# Nanobody design against a trigger factor C-terminal domain-containing protein

The target is a trigger factor C-terminal domain-containing protein from Candidatus Woykebacteria.

Target sequence: MADLQKVIDTLKENNVKDEAIAEFVTDLSTLVAQKVQVELTSVLDTDEEMARLDALPDDEMKEQLAALYKEKTGKDIVDVTDEIVDGFVTGFLTEYHKQKLEEQK

Starting nanobody, numbered sequentially: QVQLVETGGGLVQAGGSLRLSCAASGSTSGIYVMGWFRQAPGKEREFVATILLILDYTYYADSVKGRFTISRDNGKNMVYLQMHSLKPEDTAIYYCAALNVEKGDRFTEDAYWGQGTQVTVSS

Predicted structure:
Amino acid sequence: MADLQKVIDTLKENNVKDEAIAEFVTDLSTLVAQKVQVELTSVLDTDEEMARLDALPDDEMKEQLAALYKEKTGKDIVDVTDEIVDGFVTGFLTEYHKQKLEEQK
Amino acid sequence: QVQLVETGGGLVQAGGSLRLSCAASGSTSGIYVMGWFRQAPGKEREFVATILLILDYTYYADSVKGRFTISRDNGKNMVYLQMHSLKPEDTAIYYCAALNVEKGDRFTEDAYWGQGTQVTVSS
Repeated sequence: MADLQKVIDTLKENNVKDEAIAEFVTDLSTLVAQKVQVELTSVLDTDEEMARLDALPDDEMKEQLAALYKEKTGKDIVDVTDEIVDGFVTGFLTEYHKQKLEEQK
Repeated sequence: QVQLVETGGGLVQAGGSLRLSCAASGSTSGIYVMGWFRQAPGKEREFVATILLILDYTYYADSVKGRFTISRDNGKNMVYLQMHSLKPEDTAIYYCAALNVEKGDRFTEDAYWGQGTQVTVSS
């Protein structure tokens, strides 16, 4: 998460207030949580798998889904989370740089 | 549903310390963000600190940075706010808030909130 701090620093350099930064990092965390859930569930191929997981308490369901995801893809939740955050940071900084170039016109 | 209960508020002299606790119960497996807000009389509720559980990242309002620490208890649904070097302007009702992936995306609209705990800092 080293590059997330760079995004935060960029926001502060542009005089974004703490309340807005708090909302921003909260929105990012929400997006990451949702995208992780979507990615983990993408490996559910059969009605039997879905029914088995749906019968579990939420904590057990999440553990077994993560285990199934790792079995099928070789990645754990940390790998998935890091990839999603890295993509966001890269996209944010790229768009920021693009907008700074437009301002120099 | 998620229930949040704050404890640890009280009266303290300026320069003193307090530790607030927030216990979450109910359907807690989807909680991914927790935070502290405060509201002084006659003012709008303001952000204090947040901990992003999935990202393992903490962020603080400038007014409390260096004096307050947000943390959590491993394996339990507890979040703490350790407050040091308290000032009279820290006097407020402190609220714990949580976001659950299934309910919503912002503290202002969709968060679960506790009932609050009073912190009073005398000079």

All structures and effects described here come from comparing computed models, not from measurement.

## Trial 1: G104L

G104L, in CDR3, is predicted to be neutral. Binder Gly104 has no stable contact, whereas leucine reaches target Thr30 and Gln34. Covering these polar residues apparently adds little, and the starting design remains the incumbent.

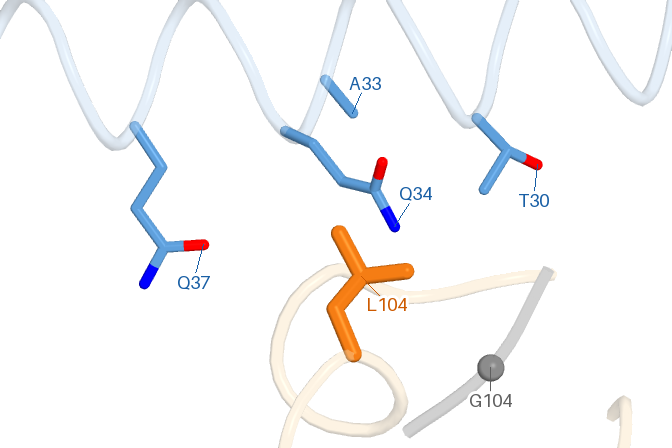
G104L near target Thr30 and Gln34, with the old binder overlaid on the new pose: old side chain gray, new orange, target blue. Only one of the repeated predictions is pictured each time, with dashes for its possible hydrogen bonds; the discussion ignores those that don't recur across predictions.

## Trial 2: Y57L and V101N

Together, Y57L and V101N are predicted to destabilize the complex strongly. In the incumbent, CDR2 Tyr57 rests against target Leu4 and hydrogen-bonds to Gln5, while CDR3 Val101 only grazes target Gln34. Leucine cannot make that hydrogen bond, a plausible cost, but the variant cannot be placed reliably and either replacement could be responsible.

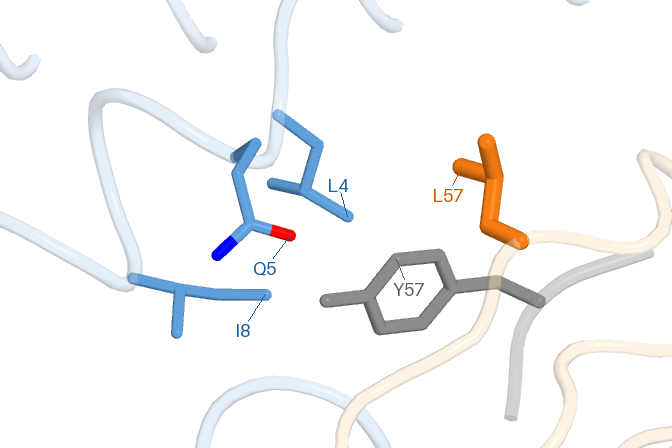
Y57L beside target Leu4, Gln5 and Ile8.

## Trial 3: T50R and L55S

The CDR2 pair T50R and L55S is predicted to be highly deleterious. Binder Thr50 lies at the edge of target Val25, and binder Leu55 sits against target Ser29 and Val32. The variant's pose is uncertain; arginine may crowd the first site, while serine offers little nonpolar surface to the second.

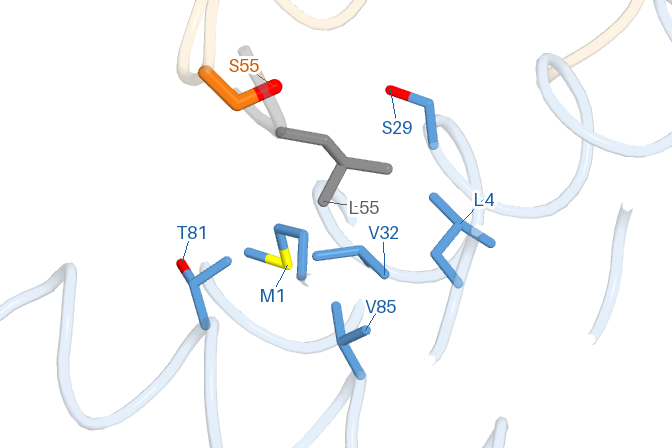
L55S, overlaid on the earlier pose, with target Leu4, Ser29, Val32 and Val85.

## Trial 4: V33I and Y59W

A large destabilization is predicted for V33I with Y59W. CDR1 Val33 contacts target Thr26; CDR2 Tyr59 lies against target Lys12, Ile21 and Ala22 and hydrogen-bonds to Asp18. Both replacements add bulk, and tryptophan lacks the tyrosine hydroxyl. Either could spoil the fit, although no dependable pose emerges to show how.

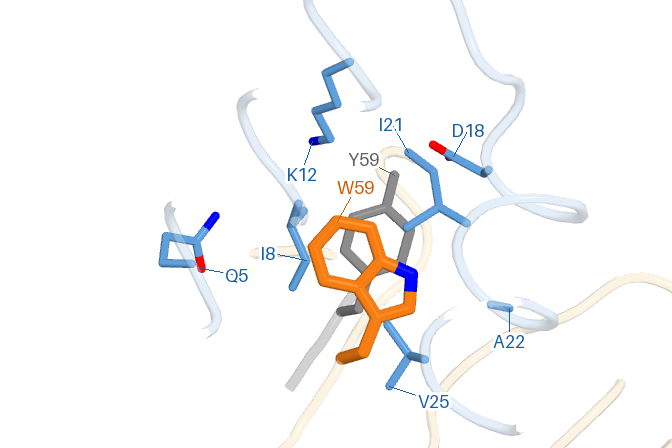
Y59W among target Lys12, Asp18, Ile21 and Ala22.

## Trial 5: L55R and E102L

Combining L55R with E102L is predicted to be strongly deleterious. CDR3 Glu102 has no persistent contact in the incumbent, so suspicion falls on binder position 55, where arginine would bring a charge next to target Val32. This remains an inference, since the binding mode is unresolved.

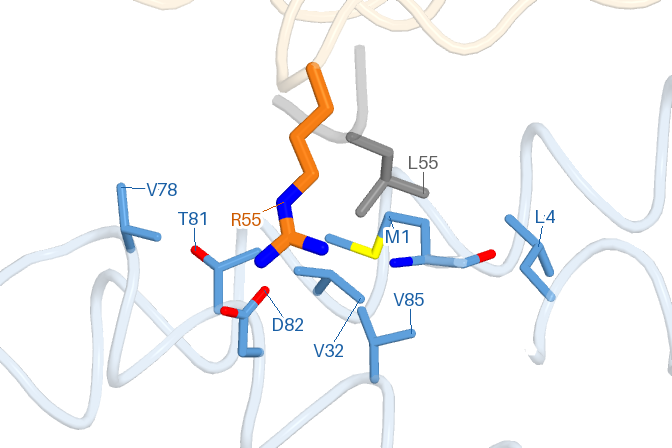
L55R, overlaid on the earlier pose, near target Leu4, Val32, Asp82 and Val85.

## Trial 6: S29K and T108V

S29K and T108V are jointly predicted to destabilize the complex. CDR1 Ser29 touches target Asp58, and CDR3 Thr108 brushes target Glu23. Lysine might seem suited to Asp58, but target Lys62 is also near, and valine removes a hydroxyl beside an acid. Without a reliable pose, the cause stays open.

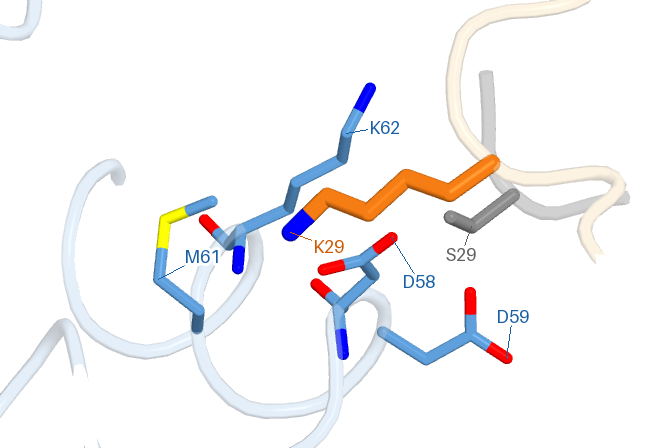
S29K, overlaid on the earlier pose, near target Asp58, Asp59 and Lys62.

## Trial 7: T50I and I54V

The prediction for T50I with I54V, both in CDR2, is neutral. Binder Ile50 gains contact with target Ala22, while shortening binder Ile54 to valine loosens its contact with target Ala33. A small gain may offset a small loss, and the incumbent stays.

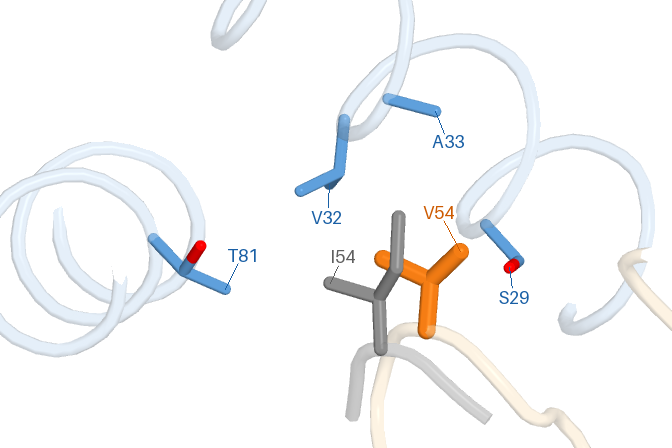
I54V near target Ser29, Val32 and Ala33.

## Trial 8: Y59R

On its own, Y59R is predicted to destabilize the complex severely. The variant has no well-defined pose, but the loss belongs to this one position. Arginine could in principle pair with target Asp18, yet it gives up the ring that covers target Ile21 and Ala22 and brings positive charge toward Lys12. The site seems to need tyrosine's particular shape and polarity.

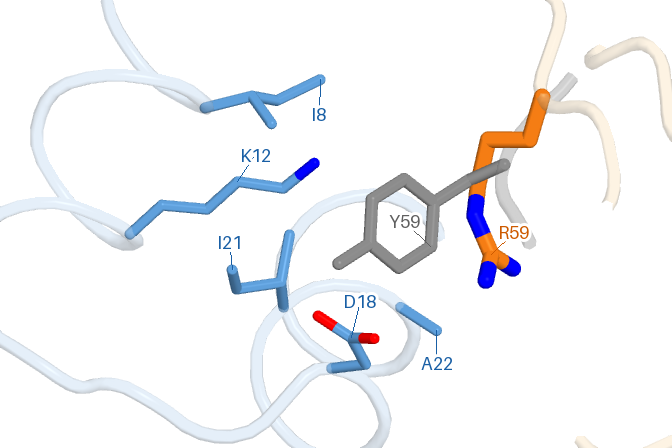
Y59R with target Lys12, Asp18, Ile21 and Ala22.

## Trial 9: Y57H and V101D

Y57H with V101D is predicted to be very deleterious. Histidine is shorter than binder Tyr57 and may fail to bridge target Leu4 and Gln5, while binder Asp101 adds charge facing an acidic target. The placement is again unreliable. As in trial 2, positions 57 and 101 change together, so their effects cannot be separated.

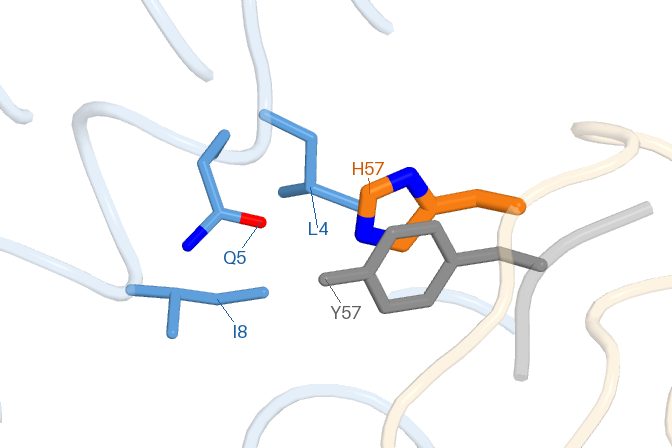
Y57H beside target Leu4, Gln5 and Ile8.

## Trial 10: I54V and L55F

I54V and L55F together are predicted to destabilize the complex greatly. No trustworthy pose results, but binder Val54 was tolerated in trial 7, making Phe55 the likelier cause. A rigid ring may not fit where leucine meets target Ser29 and Val32, so hydrophobicity alone seems insufficient.

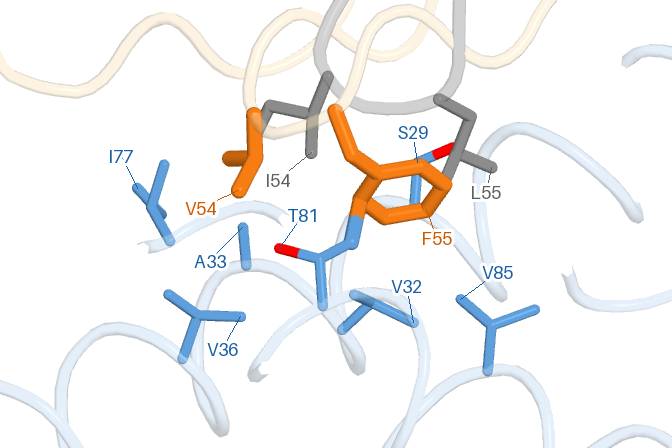
L55F and I54V near target Ser29, Val32, Ala33 and Val85.

## Trial 11: G30N and I54L

G30N with I54L is predicted to stabilize the complex, and this variant becomes the incumbent. CDR1 Gly30 had no lasting contact, whereas asparagine hydrogen-bonds to target Lys62. Binder Leu54, branched farther from the backbone than isoleucine, reaches target Val32 as well as Ala33. Binder Val101 also settles against target Thr30. Either replacement, or both, may supply the gain.

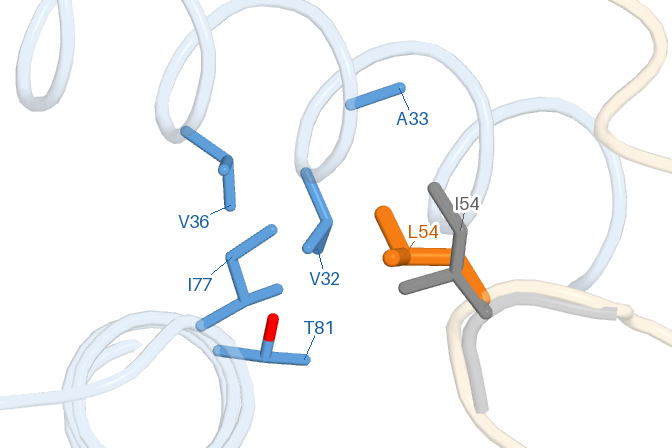
I54L with target Val32, Ala33 and Thr81.

## Trial 12: L54I and G104N

Relative to the new incumbent, L54I with G104N is predicted to be deleterious. Binder Ile54 keeps target Ala33 but loses Val32, and binder Asn104 only skims target Thr30. CDR1 gains contacts, while binder Leu99 and Val101 lose theirs with target Thr26 and Thr30. The result fits a preference for Leu54, though Asn104 may contribute.

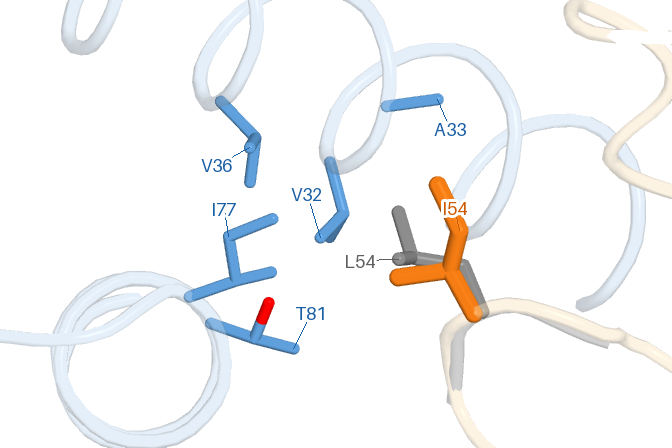
L54I with target Val32, Ala33 and Thr81.

## Trial 13: K103R

The conservative CDR3 replacement K103R is predicted to be beneficial and joins the incumbent. Neither lysine nor arginine holds a contact with the target. Elsewhere, binder Phe107 gains contact with target Thr26, and binder Tyr59 loses its packing against target Lys12. The contacts do not explain the benefit, which may be indirect.

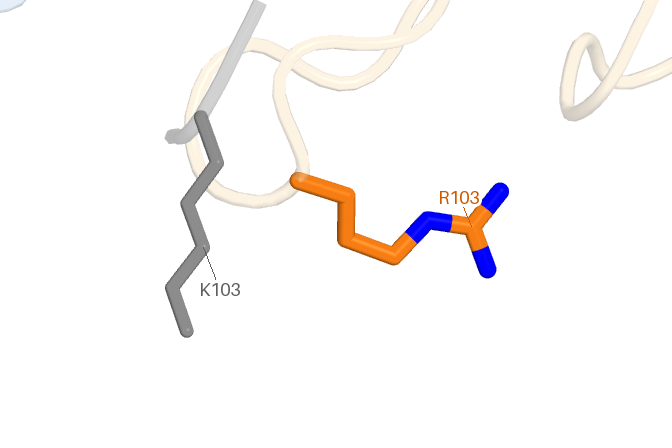
K103R, with the old binder overlaid on the new pose and no target residue close enough to draw.

## Trial 14: S29F and G104N

A strongly deleterious effect is predicted for S29F with G104N. In the incumbent, the backbone of binder Ser29 hydrogen-bonds to target Lys62. Phenylalanine instead lies against target Asp58, Met61 and Lys62, while binder Asn104 stays marginal and binder Phe107 leaves target Thr26. Trading a hydrogen bond for a ring among charges may be costly, but Asn104 also appeared in the unfavorable trial 12.

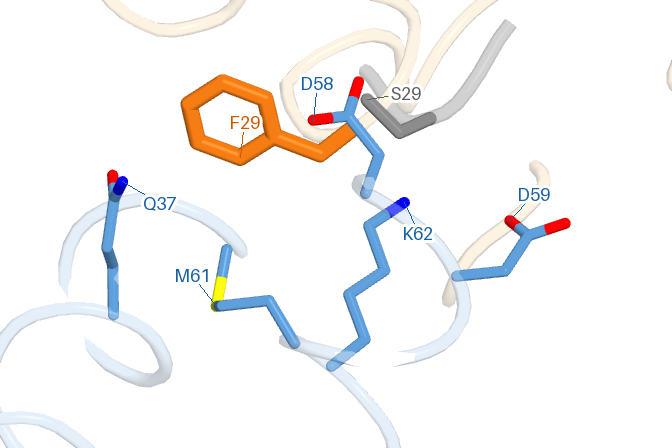
S29F against target Asp58, Met61 and Lys62.

## Trial 15: L55H

L55H alone is predicted to destabilize the complex markedly. Binder Leu55 now contacts target Val32 and Val85. Histidine keeps Val85 and reaches target Met1, but both it and neighboring Leu54 lose Val32. Together with the serine, arginine and phenylalanine variants, this suggests a site that favors a flexible aliphatic side chain of leucine's size.

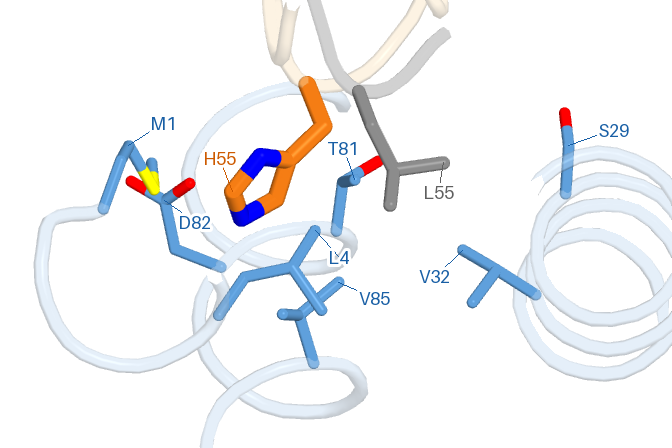
L55H among target Met1, Val32 and Val85.

## Trial 16: Y32N and L52S

Y32N with L52S is predicted to stabilize the complex, and both are carried forward. CDR1 Tyr32 had become peripheral, and asparagine makes no firm contact. CDR2 Ser52 exchanges leucine's contact with target Val25 for a hydrogen bond to target Ser29.

Binder Tyr57 now covers target Val25, binder Leu55 shifts from target Val85 to Leu4, and framework Phe47 reaches target Asp18. Binder Ser29 and Phe107 lose their links to target Lys62 and Thr26, respectively. The smaller side chains may let the nanobody seat differently, though neither can be credited alone.

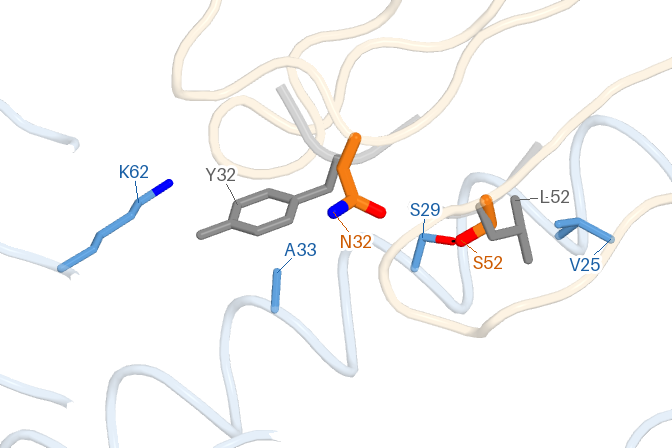
L52S and Y32N with target Val25, Ser29, Ala33 and Lys62.

## The resulting design

The best design carries G30N, Y32N, L52S, I54L and K103R. It is predicted to form a much more stable complex than the starting nanobody, with a confidently modelled interface.

Final sequence: QVQLVETGGGLVQAGGSLRLSCAASGSTSNINVMGWFRQAPGKEREFVATISLLLDYTYYADSVKGRFTISRDNGKNMVYLQMHSLKPEDTAIYYCAALNVERGDRFTEDAYWGQGTQVTVSS

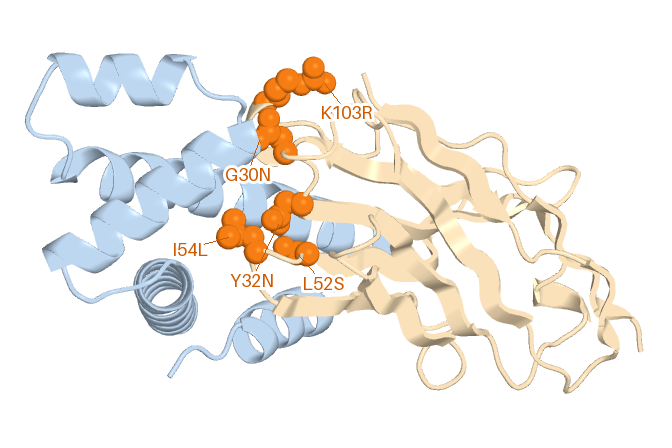
The final complex, with the target pale blue, the binder pale orange and side chains that differ from the start as orange spheres.

## What the target wants from a binder

The predictions favor a CDR2 closely fitted to the target's helices. The firmest evidence is for binder Leu55, against target Leu4, Leu28, Ser29 and Val32, and binder Tyr59, which covers target Ile8 and Ile21 and hydrogen-bonds to Lys12 and Asp18. Paired replacements also support aliphatic Leu54 beside target Val32 and Ala33, Tyr57 across target Leu4, Gln5 and Val25, and a small hydrogen-bonding residue at 52 facing target Ser29.

Around this core, the final model uses polar partners. Binder Asn30 and Glu102 engage target Lys62, while binder Asp62 and Arg106 form salt bridges with target Lys12 and Asp27, respectively. Binder Phe107 and Thr108 hydrogen-bond to target Glu23. The individual worth of these contacts is untested.

The predictions disfavor polar, charged or aromatic replacements at binder position 55, loss of either CDR2 tyrosine and, less certainly, large side chains at binder position 29. Extra contact at the rim, as with binder Leu104, need not bring any predicted gain.